# A nanobody against a cyanobacterial integrase/recombinase

The starting design is a 116-residue nanobody (VHH) set against a largely helical surface of an integrase/recombinase from Cyanophyceae. Structures and outcomes here are computed, not measured: each binding label rests on how a predicted interface scores.

Target sequence: MKVNRHGRAKILTLQEIQLIFNQGFQNGRDRTIFGVCLFSACRIRECCTLFTQDIYTPKGNVRPRLVIRKANTKGKLATRSIPVIEDLRRLLVEYYPMAGDVYLFPGRSDGHISEDSAARILRTACKQVEIIGVSTHSFG

Starting binder: EVKLVESGGGLVQPGGSLRLSCAASGSIGELIIVGWYRQTPGKQRDLVADITRRGSTSYGDSVKGRFTISRDNTKNTVYLQMNSLKPEDTAVYYCMGLLDVIMLYWGQGTQVTVSS

In silico complex, binder last:
């Protein structure tokens, strides 16, 4: 057997992504953080600071586009506008009762979930799906 | 692409120390969290310690007080200092990093054996 070389990136399959959504989270907030990051391709730091008003209308409907407001790249101050695909829209519809008044993902001291907390949530979920994709046990 | 390479494993007597290194082939500062996991045959990988991009550390209960995780961004390396080693610390130790929600990187692993 040639063992995989070190440093190999894990590329998640569609089935692994679905498993993460279905079984990787204990609550809807954490699942929604994952879905927003995945379906919008935004960085975790951008996800943590999303504003509720940029995702939902005043009546609570999910907007057709997700606005990312941050100097997320050097010298680039413009907001990004990303279409909300149907899978993400359904997730956000279910999430609405949990959204904060100001921040989409409320936290403690600074009003939104911290990057450190979100990183650990996402790492734990990704590690759980790794059980399916990488394990060498059961190779006969 | 980021590659993670572990080193520093080996055989050590109970009560001894080892320092594991996880070197990254890219900026380790781009990883939002880097950690060490360990695995014994037939078991899942268990979290040993992690360090976030902002420097927050956490430890598994069985290693708290004995192990210290740190990182040196100038050397693109995360370290695990393991003191007061016990036979139950025997395992393959893996370095792990998360760049993004789906970009999980694992090293090949380094064997640590604490003989009783």
């Amino acid at each position: 057997m040639k063992v995989n070389r070190h440093g190999r990136a894990k590329i998640l399959t569609l089935q692994e992504i679905q498993l993460i959504f279905n079984q990787g989270f204990q609550n809807g907030r954490d699942r929604t953080i994952f879905g927003v990051c995945l379906f919008s391709a935004c960085r975790i730091r951008e996800c943590c600071t999303l504003f509720t008003q940029d995702i939902y209308t005043p009546k609570g409907n999910v907007r057709p586009r997700l606005v990312i407001r941050k100097a997320n790249t050097k010298g680039k101050l413009a907001t990004r506008s990303i279409p909300v695909i149907e899978d993400l829209r359904r997730l956000l519809v279910e999430y609405y009762p949990m959204a904060g008044d100001v921040y989409l993902f409320p936290g403690r001291s600074d009003g939104h979930i911290s990057e450190d907390s979100a990183a650990r949530i996402l790492r734990t979920a990704c590690k759980q799906v790794e059980i399916i994709g990488v394990s060498t046990h059961s190779f006969g | 692409e980021v590659k993670l390479v572990e080193s520093g494993g080996g055989l050590v007597q109970p009560g001894g120390s080892l320092r594991l290194s996880c070197a990254a082939s890219g900026s380790i500062g781009e990883l939002i969290i880097v950690g060490w996991y360990r695995q014994t045959p037939g078991k899942q990988r268990d979290l040993v310690a992690d360090i976030t991009r902002r420097g927050s550390t956490s430890y598994g209960d069985s290693v708290k007080g004995r192990f210290t995780i740190s990182r040196d961004n100038t050397k693109n390396t995360v370290y695990l200092q393991m003191n007061s080693l016990k036979p139950e610390d025997t395992a393959v130790y893996y370095c792990m990093g998360l760049l993004d929600v789906i970009m999980l990187y694992w090293g090949q692993g380094t064997q640590v054996t604490v003989s009783s």

Numbering runs sequentially along each chain, with no antibody scheme. The binder's CDR1 and CDR2 face the target helix bearing Asp116, Arg120 and Arg123. Its CDR3 reaches a hydrophobic patch at target Phe34, Cys37 and Leu122, while its framework meets target Lys127, Glu130 and Ile131.

Every swap is in the binder. Each trial is made from, and compared with, the best design so far, called the parent.

## Trial 1: p.Ser58Asn, p.Tyr105Leu

This pair is inferior to the parent by the score. Binder Asn58 only grazes target Arg120, as serine does, and Leu105 takes over tyrosine's packing on target Ala9. Binder Asp100 even gains a backbone hydrogen bond to target Ile44, so the contacts do not explain the decline.

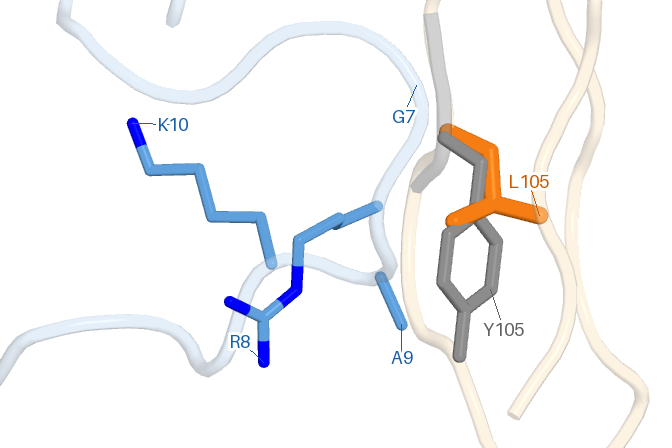
The p.Tyr105Leu swap beside target Ala9 and Lys10, with the old side chain gray, the new one orange and target residues blue. Only one of the repeated predictions is pictured each time, with dashes for its possible hydrogen bonds; some don't hold up in repeat predictions, and the text doesn't count them.

## Trial 2: p.Ile33Gln, p.Ser58Gln

The two glutamines give a far inferior design with no reliable pose. In the parent, Ile33 packs on target Ala119, Arg120 and Arg123. A polar amide may suit the greasy arginine stems poorly, although the swap at 58 could also contribute.

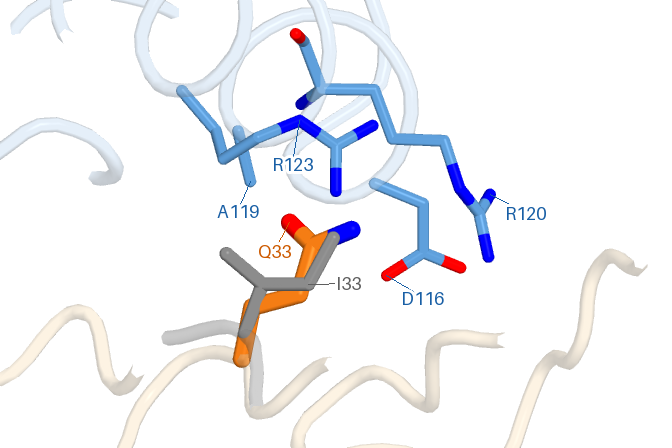
The p.Ile33Gln swap, overlaid on the parent's pose, near target Ala119, Arg120 and Arg123.

## Trial 3: p.Arg54Lys, p.Leu104Arg

By the score, this variant is far inferior, and its placement is uncertain. The parent's Arg54 rests on target Glu115, while its Leu104 packs on target Cys126 and bonds backbone to backbone with target Lys10. Arginine at 104 may be unwelcome among the target's nearby positive charges.

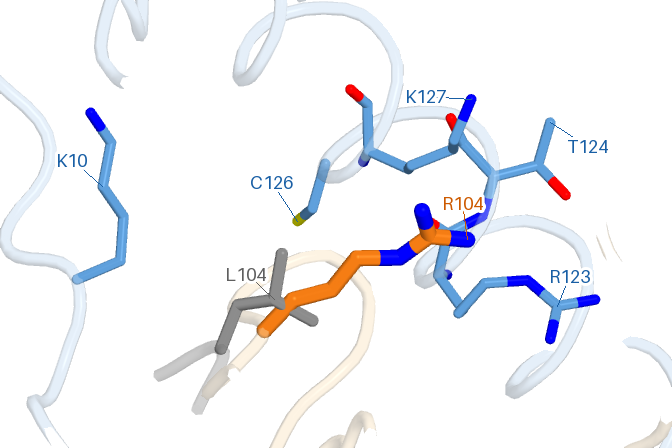
The p.Leu104Arg swap, overlaid on the parent's pose, near target Lys10, Cys126 and Lys127.

## Trial 4: p.Asp50Glu, p.Leu98Tyr

The result is far inferior, with no dependable docking. Binder Asp50 forms salt bridges with target Arg120 and Arg123, and Leu98 packs on target Leu122 and Arg123. Both replacements are larger, so either could crowd this helix, even though glutamate keeps the charge.

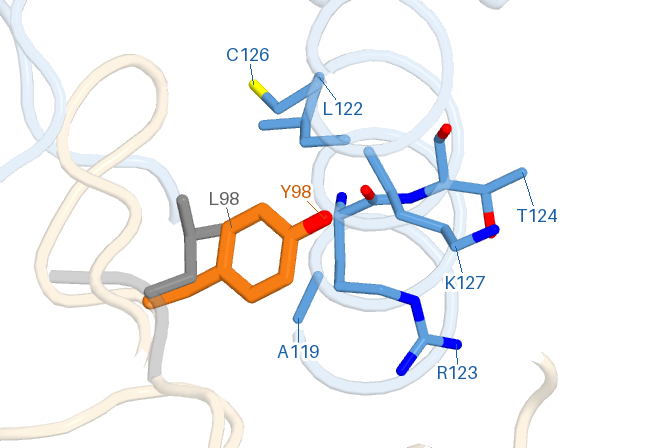
The p.Leu98Tyr swap, overlaid on the parent's pose, beside target Leu122 and Arg123.

## Trial 5: p.Arg53Ile, p.Ile102Tyr

These swaps prove inferior by the score. Binder Ile53 makes no lasting contact, giving up arginine's salt bridge to target Glu115 along with its awkward closeness to target Arg45. Tyr102 packs on target Leu38, which isoleucine only brushes, but perhaps this cannot repay the lost bridge.

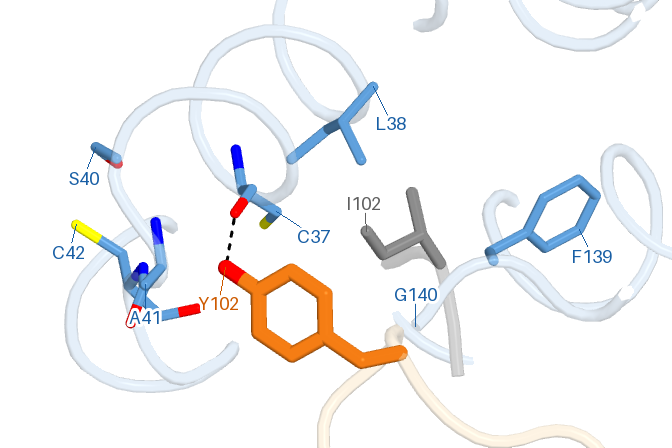
The p.Ile102Tyr swap near target Cys37 and Leu38.

## Trial 6: p.Ile33Val, p.Leu104Gly

Trimming both side chains yields a far inferior variant without a trustworthy pose. Valine offers less surface to target Ala119, Arg120 and Arg123, and glycine has no side chain to lay on target Cys126. Lost packing or a looser CDR3 may be responsible.

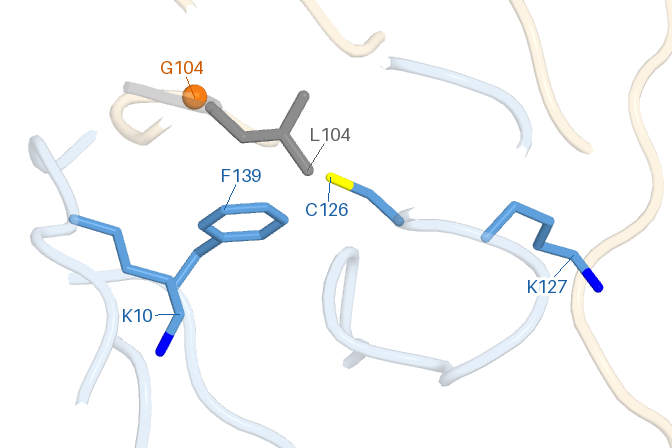
The p.Leu104Gly swap near target Lys10 and Cys126.

## Trial 7: p.Thr57Glu, p.Ile102Phe

The score rates this combination inferior. Binder Phe102 reaches well beyond isoleucine's light contact, into target Leu12, Ile17, Ile20, Phe21, Leu38 and Leu122, while position 57 still only skims target Arg120. Binder Tyr37 loses its hydrogen bond to target Arg123, so the new packing may come at a cost elsewhere.

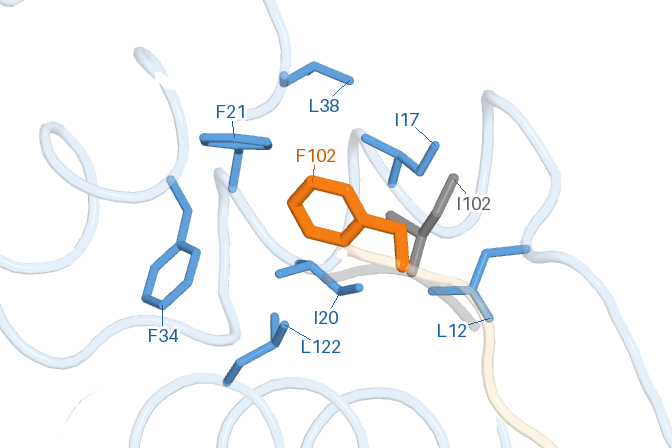
The p.Ile102Phe swap among target Leu12, Ile17, Ile20, Phe21, Leu38 and Leu122.

## Trial 8: p.Ile32Pro, p.Arg53Leu, p.Arg54Glu

The triple swap is far inferior and cannot be placed with confidence. Proline may distort CDR1 where Ile32 packs on target Ile44 and Ala119. In CDR2, Leu53 cannot keep the salt bridge to target Glu115, and Glu54 would bring a like charge toward it.

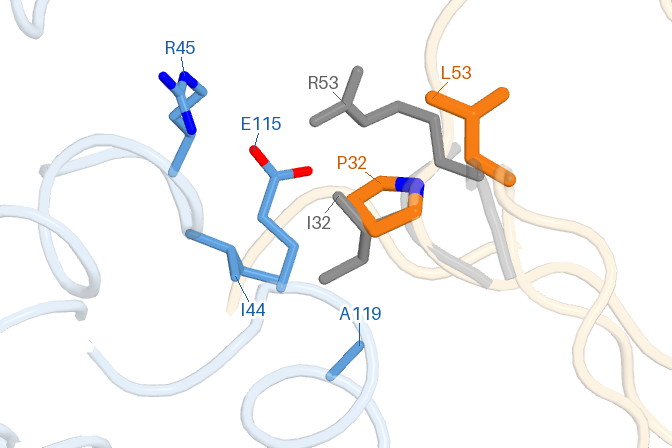
The p.Ile32Pro and p.Arg53Leu swaps near target Ile44, Arg45, Glu115 and Ala119.

## Trial 9: p.Ile32Gln, p.Thr57Trp

A far inferior score follows, with no convincing pose. Glutamine replaces the side chain lying on target Ile44 and Ala119, and bulky tryptophan replaces one at the fringe of target Arg120. The two effects cannot be separated.

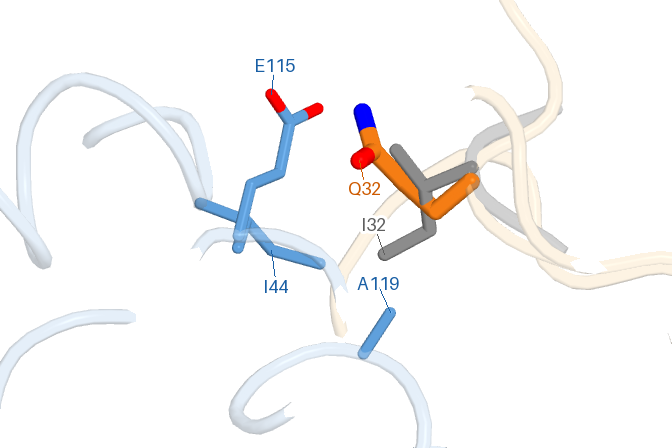
The p.Ile32Gln swap near target Ile44, Glu115 and Ala119.

## Trial 10: p.Ser56Gly, p.Ser58Asn

This design is far inferior, and its docking is unresolved. The parent's Ser56 hydrogen-bonds to target Arg120 through both backbone and side chain, and glycine lacks the hydroxyl. Since Asn58 allows a pose in trial 1, suspicion falls more on Gly56.

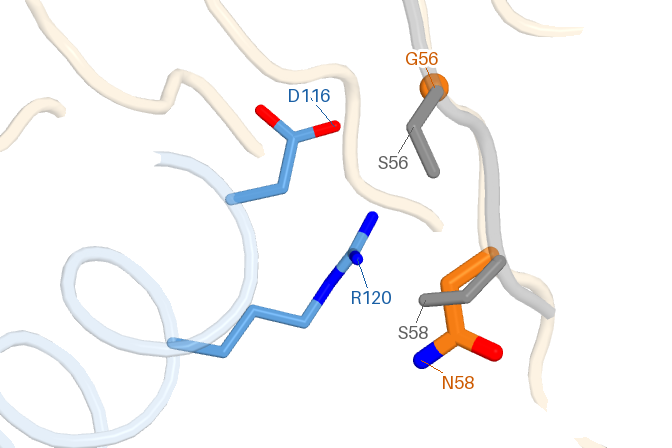
The p.Ser56Gly and p.Ser58Asn swaps near target Asp116 and Arg120.

## Trial 11: p.Ile32Asp, p.Tyr105Arg

This pair is superior by the score and becomes the parent. Binder Asp32 keeps the packing on target Ile44, loses target Ala119 and sits near the like charge of target Glu115. Arg105 still rests on target Ala9. Elsewhere, binder Arg53 now packs on target Arg45, and binder Val101 on target Ile44. A subtle reseating may help, but neither swap can be credited alone.

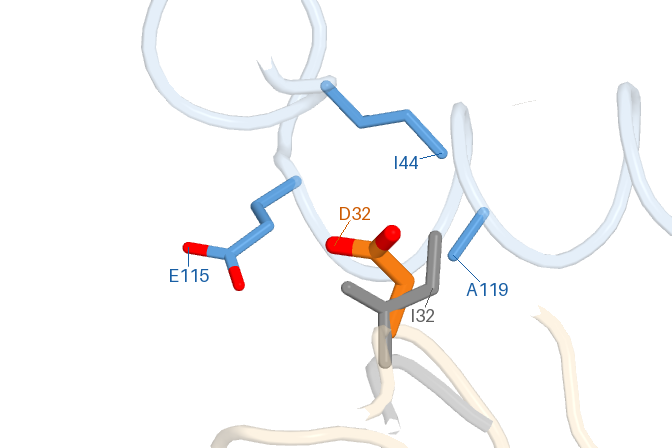
The p.Ile32Asp swap near target Ile44, Glu115 and Ala119.

## Trial 12: p.Thr52Asn, p.Met96Lys, p.Arg105Gln

Against the new parent, the variant is far inferior and has no reliable pose. Binder Thr52 both packs on and hydrogen-bonds to target Asp116, a fit asparagine may not reproduce. Lys96 would put a positive charge where methionine lies on target Arg123, and Gln105 alters the contact with target Ala9.

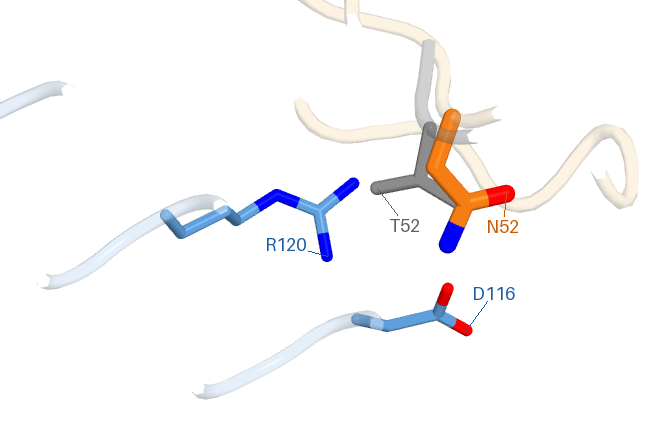
The p.Thr52Asn swap, overlaid on the parent's pose, near target Asp116 and Arg120.

## Trial 13: p.Ile102Phe, p.Arg105Lys

By the score, these swaps are inferior. Binder Phe102 fills the same pocket as in trial 7, where the parent's isoleucine packs only on target Leu12, and Lys105 adds a hydrogen bond to the backbone of target Gly7. However, binder Val101 leaves target Leu122, and binder Gln44 leaves target Ile131. Filling the pocket may again disturb other contacts.

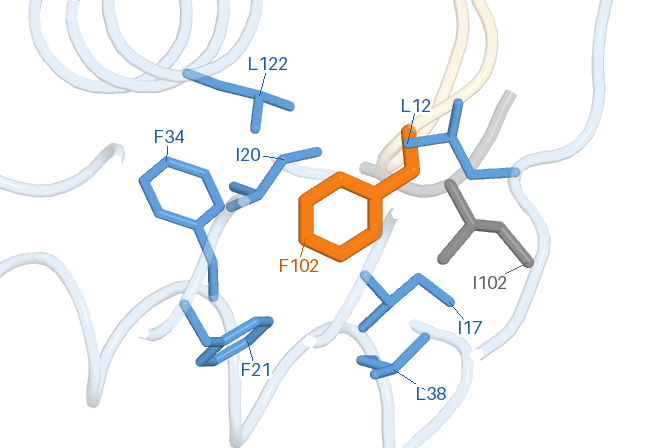
The p.Ile102Phe swap surrounded by target Leu12, Ile17, Ile20, Phe21, Leu38 and Leu122.

## Trial 14: p.Asp50Ser, p.Arg105Gly

The pair comes out far inferior, with its placement in doubt. Neutral serine cannot supply Asp50's salt bridges to target Arg120 and Arg123, a plausible cause, though glycine also removes the side chain resting on target Ala9.

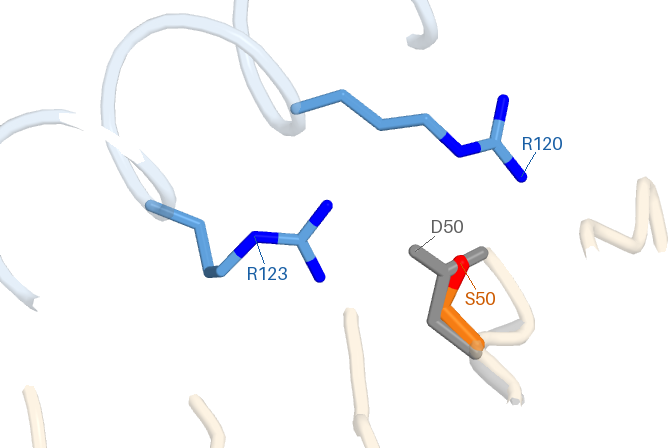
The p.Asp50Ser swap, overlaid on the parent's pose, facing target Arg120 and Arg123.

## Trial 15: p.Met96Leu, p.Leu99Pro, p.Ile102Met

The score marks this trio as far inferior, and no firm pose emerges. In the parent, Met96 packs on target Arg123, Ile102 packs on target Leu12, and Leu99 just brushes target Arg43. All the replacements are nonpolar, so altered shape, including a proline kink in CDR3, may be the problem.

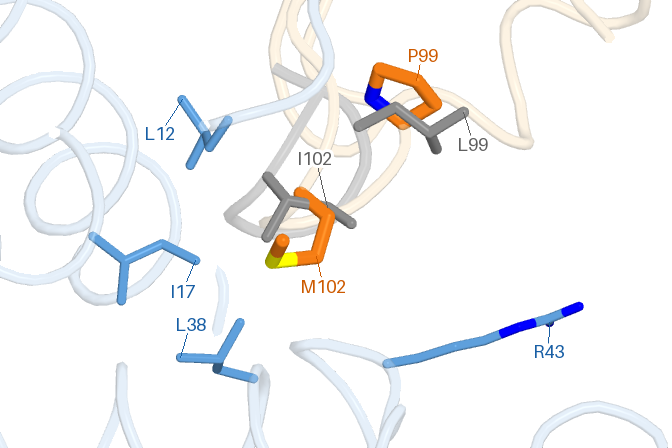
The p.Ile102Met and p.Leu99Pro swaps near target Leu12, Leu38 and Arg43.

## Trial 16: p.Arg54Leu, p.Ser58Ala, p.Ile102Ser

Together these are superior by the score and carry forward as the parent. Binder Leu54 keeps the packing on target Glu115, Ala58 stays marginal to target Arg120, and Ser102 gives up packing on target Leu12. Binder Met103 now meets target Leu12 and Glu130, and binder Asp100 meets target Arg43, while binder Val101 leaves target Ile44 and Leu122. A small residue at 102 may let CDR3 settle differently, though no trial isolates it.

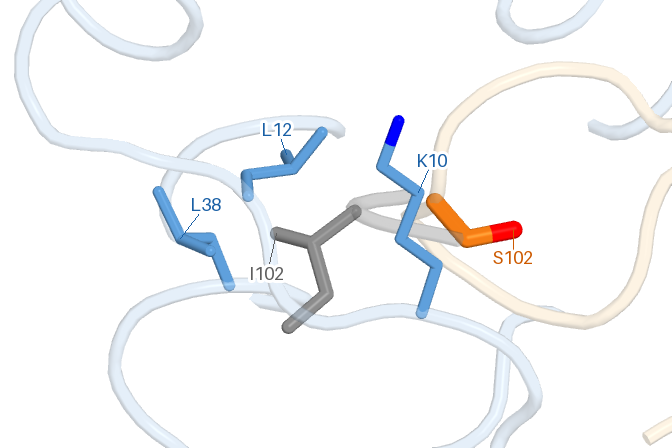
The p.Ile102Ser swap near target Lys10, Leu12 and Leu38.

## Trial 17: p.Leu54Lys, p.Asp100Thr, p.Val101Leu

This set scores as far inferior and lacks a credible pose. The parent's Val101 fits against target Phe34, Cys37 and Leu38, where leucine may be too large. Thr100 removes a negative charge beside target Arg43, and Lys54 changes the contact with target Glu115.

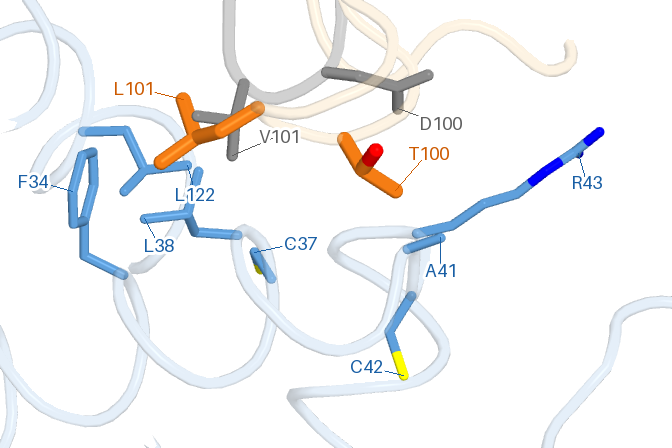
The p.Val101Leu and p.Asp100Thr swaps near target Phe34, Cys37, Leu38 and Arg43.

## Trial 18: p.Asp50Ser, p.Ser56Leu

The variant is far inferior by the score, with no settled docking. Ser50 forfeits the salt bridges to target Arg120 and Arg123, and Leu56 lacks the hydroxyl that bonds to target Arg120. Both swaps probably weaken the same polar network.

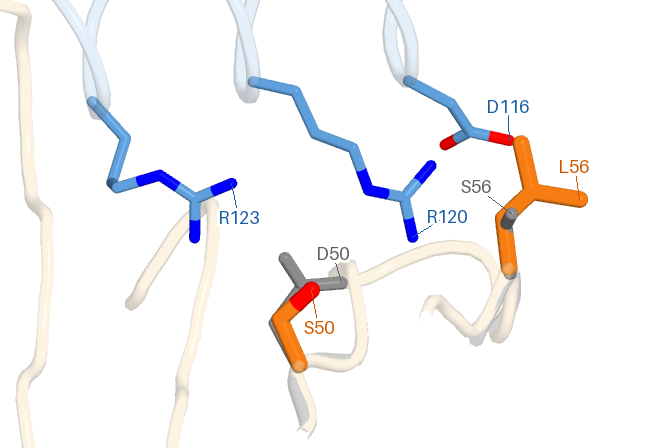
The p.Ser56Leu and p.Asp50Ser swaps, overlaid on the parent's pose, near target Asp116, Arg120 and Arg123.

## The resulting design

The best design is that of trial 16, which is superior to the start by the score and has a confidently predicted interface. It carries p.Ile32Asp, p.Arg54Leu, p.Ser58Ala, p.Ile102Ser and p.Tyr105Arg.

Final binder: EVKLVESGGGLVQPGGSLRLSCAASGSIGELDIVGWYRQTPGKQRDLVADITRLGSTAYGDSVKGRFTISRDNTKNTVYLQMNSLKPEDTAVYYCMGLLDVSMLRWGQGTQVTVSS

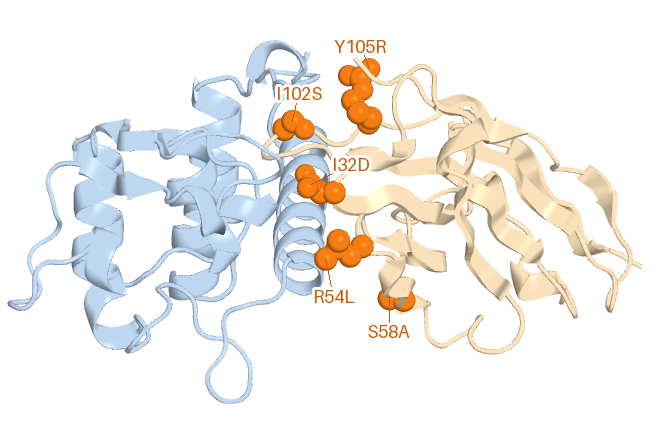
The final complex, with the target pale blue, the binder pale orange and side chains that differ from the start as orange spheres.

## What this target wants from a binder

Because swaps always come in groups, the preferences at single positions are inferences. The predictions favor a close fit around target Arg120 and Arg123: a short acid at binder 50, hydroxyls at 56 and 37, and nonpolar Ile33, Met96 and Leu98 along the arginine stems. Next door, binder Thr52 hydrogen-bonds to target Asp116, and binder Arg53 pairs with target Glu115.

They also favor acids in CDR1. In the final model, binder Glu30 and Asp32 form salt bridges with target Arg45, and Glu30 with target Lys74 as well. Farther along the interface, compact binder Val101 suits target Phe34, Cys37 and Leu38, while hydrophobic binder Met103, Leu104 and Trp106 cover the stretch from target Cys126 to Glu130.

The modelled results argue against changing the length or charge of binder Asp50, removing the Ser56 hydroxyl, adding prolines to the loops, or placing positive charges at binder 96 or 104. They also discourage an aromatic at binder 102: each design with one gains packing yet is inferior by the score, while the best has a small serine there.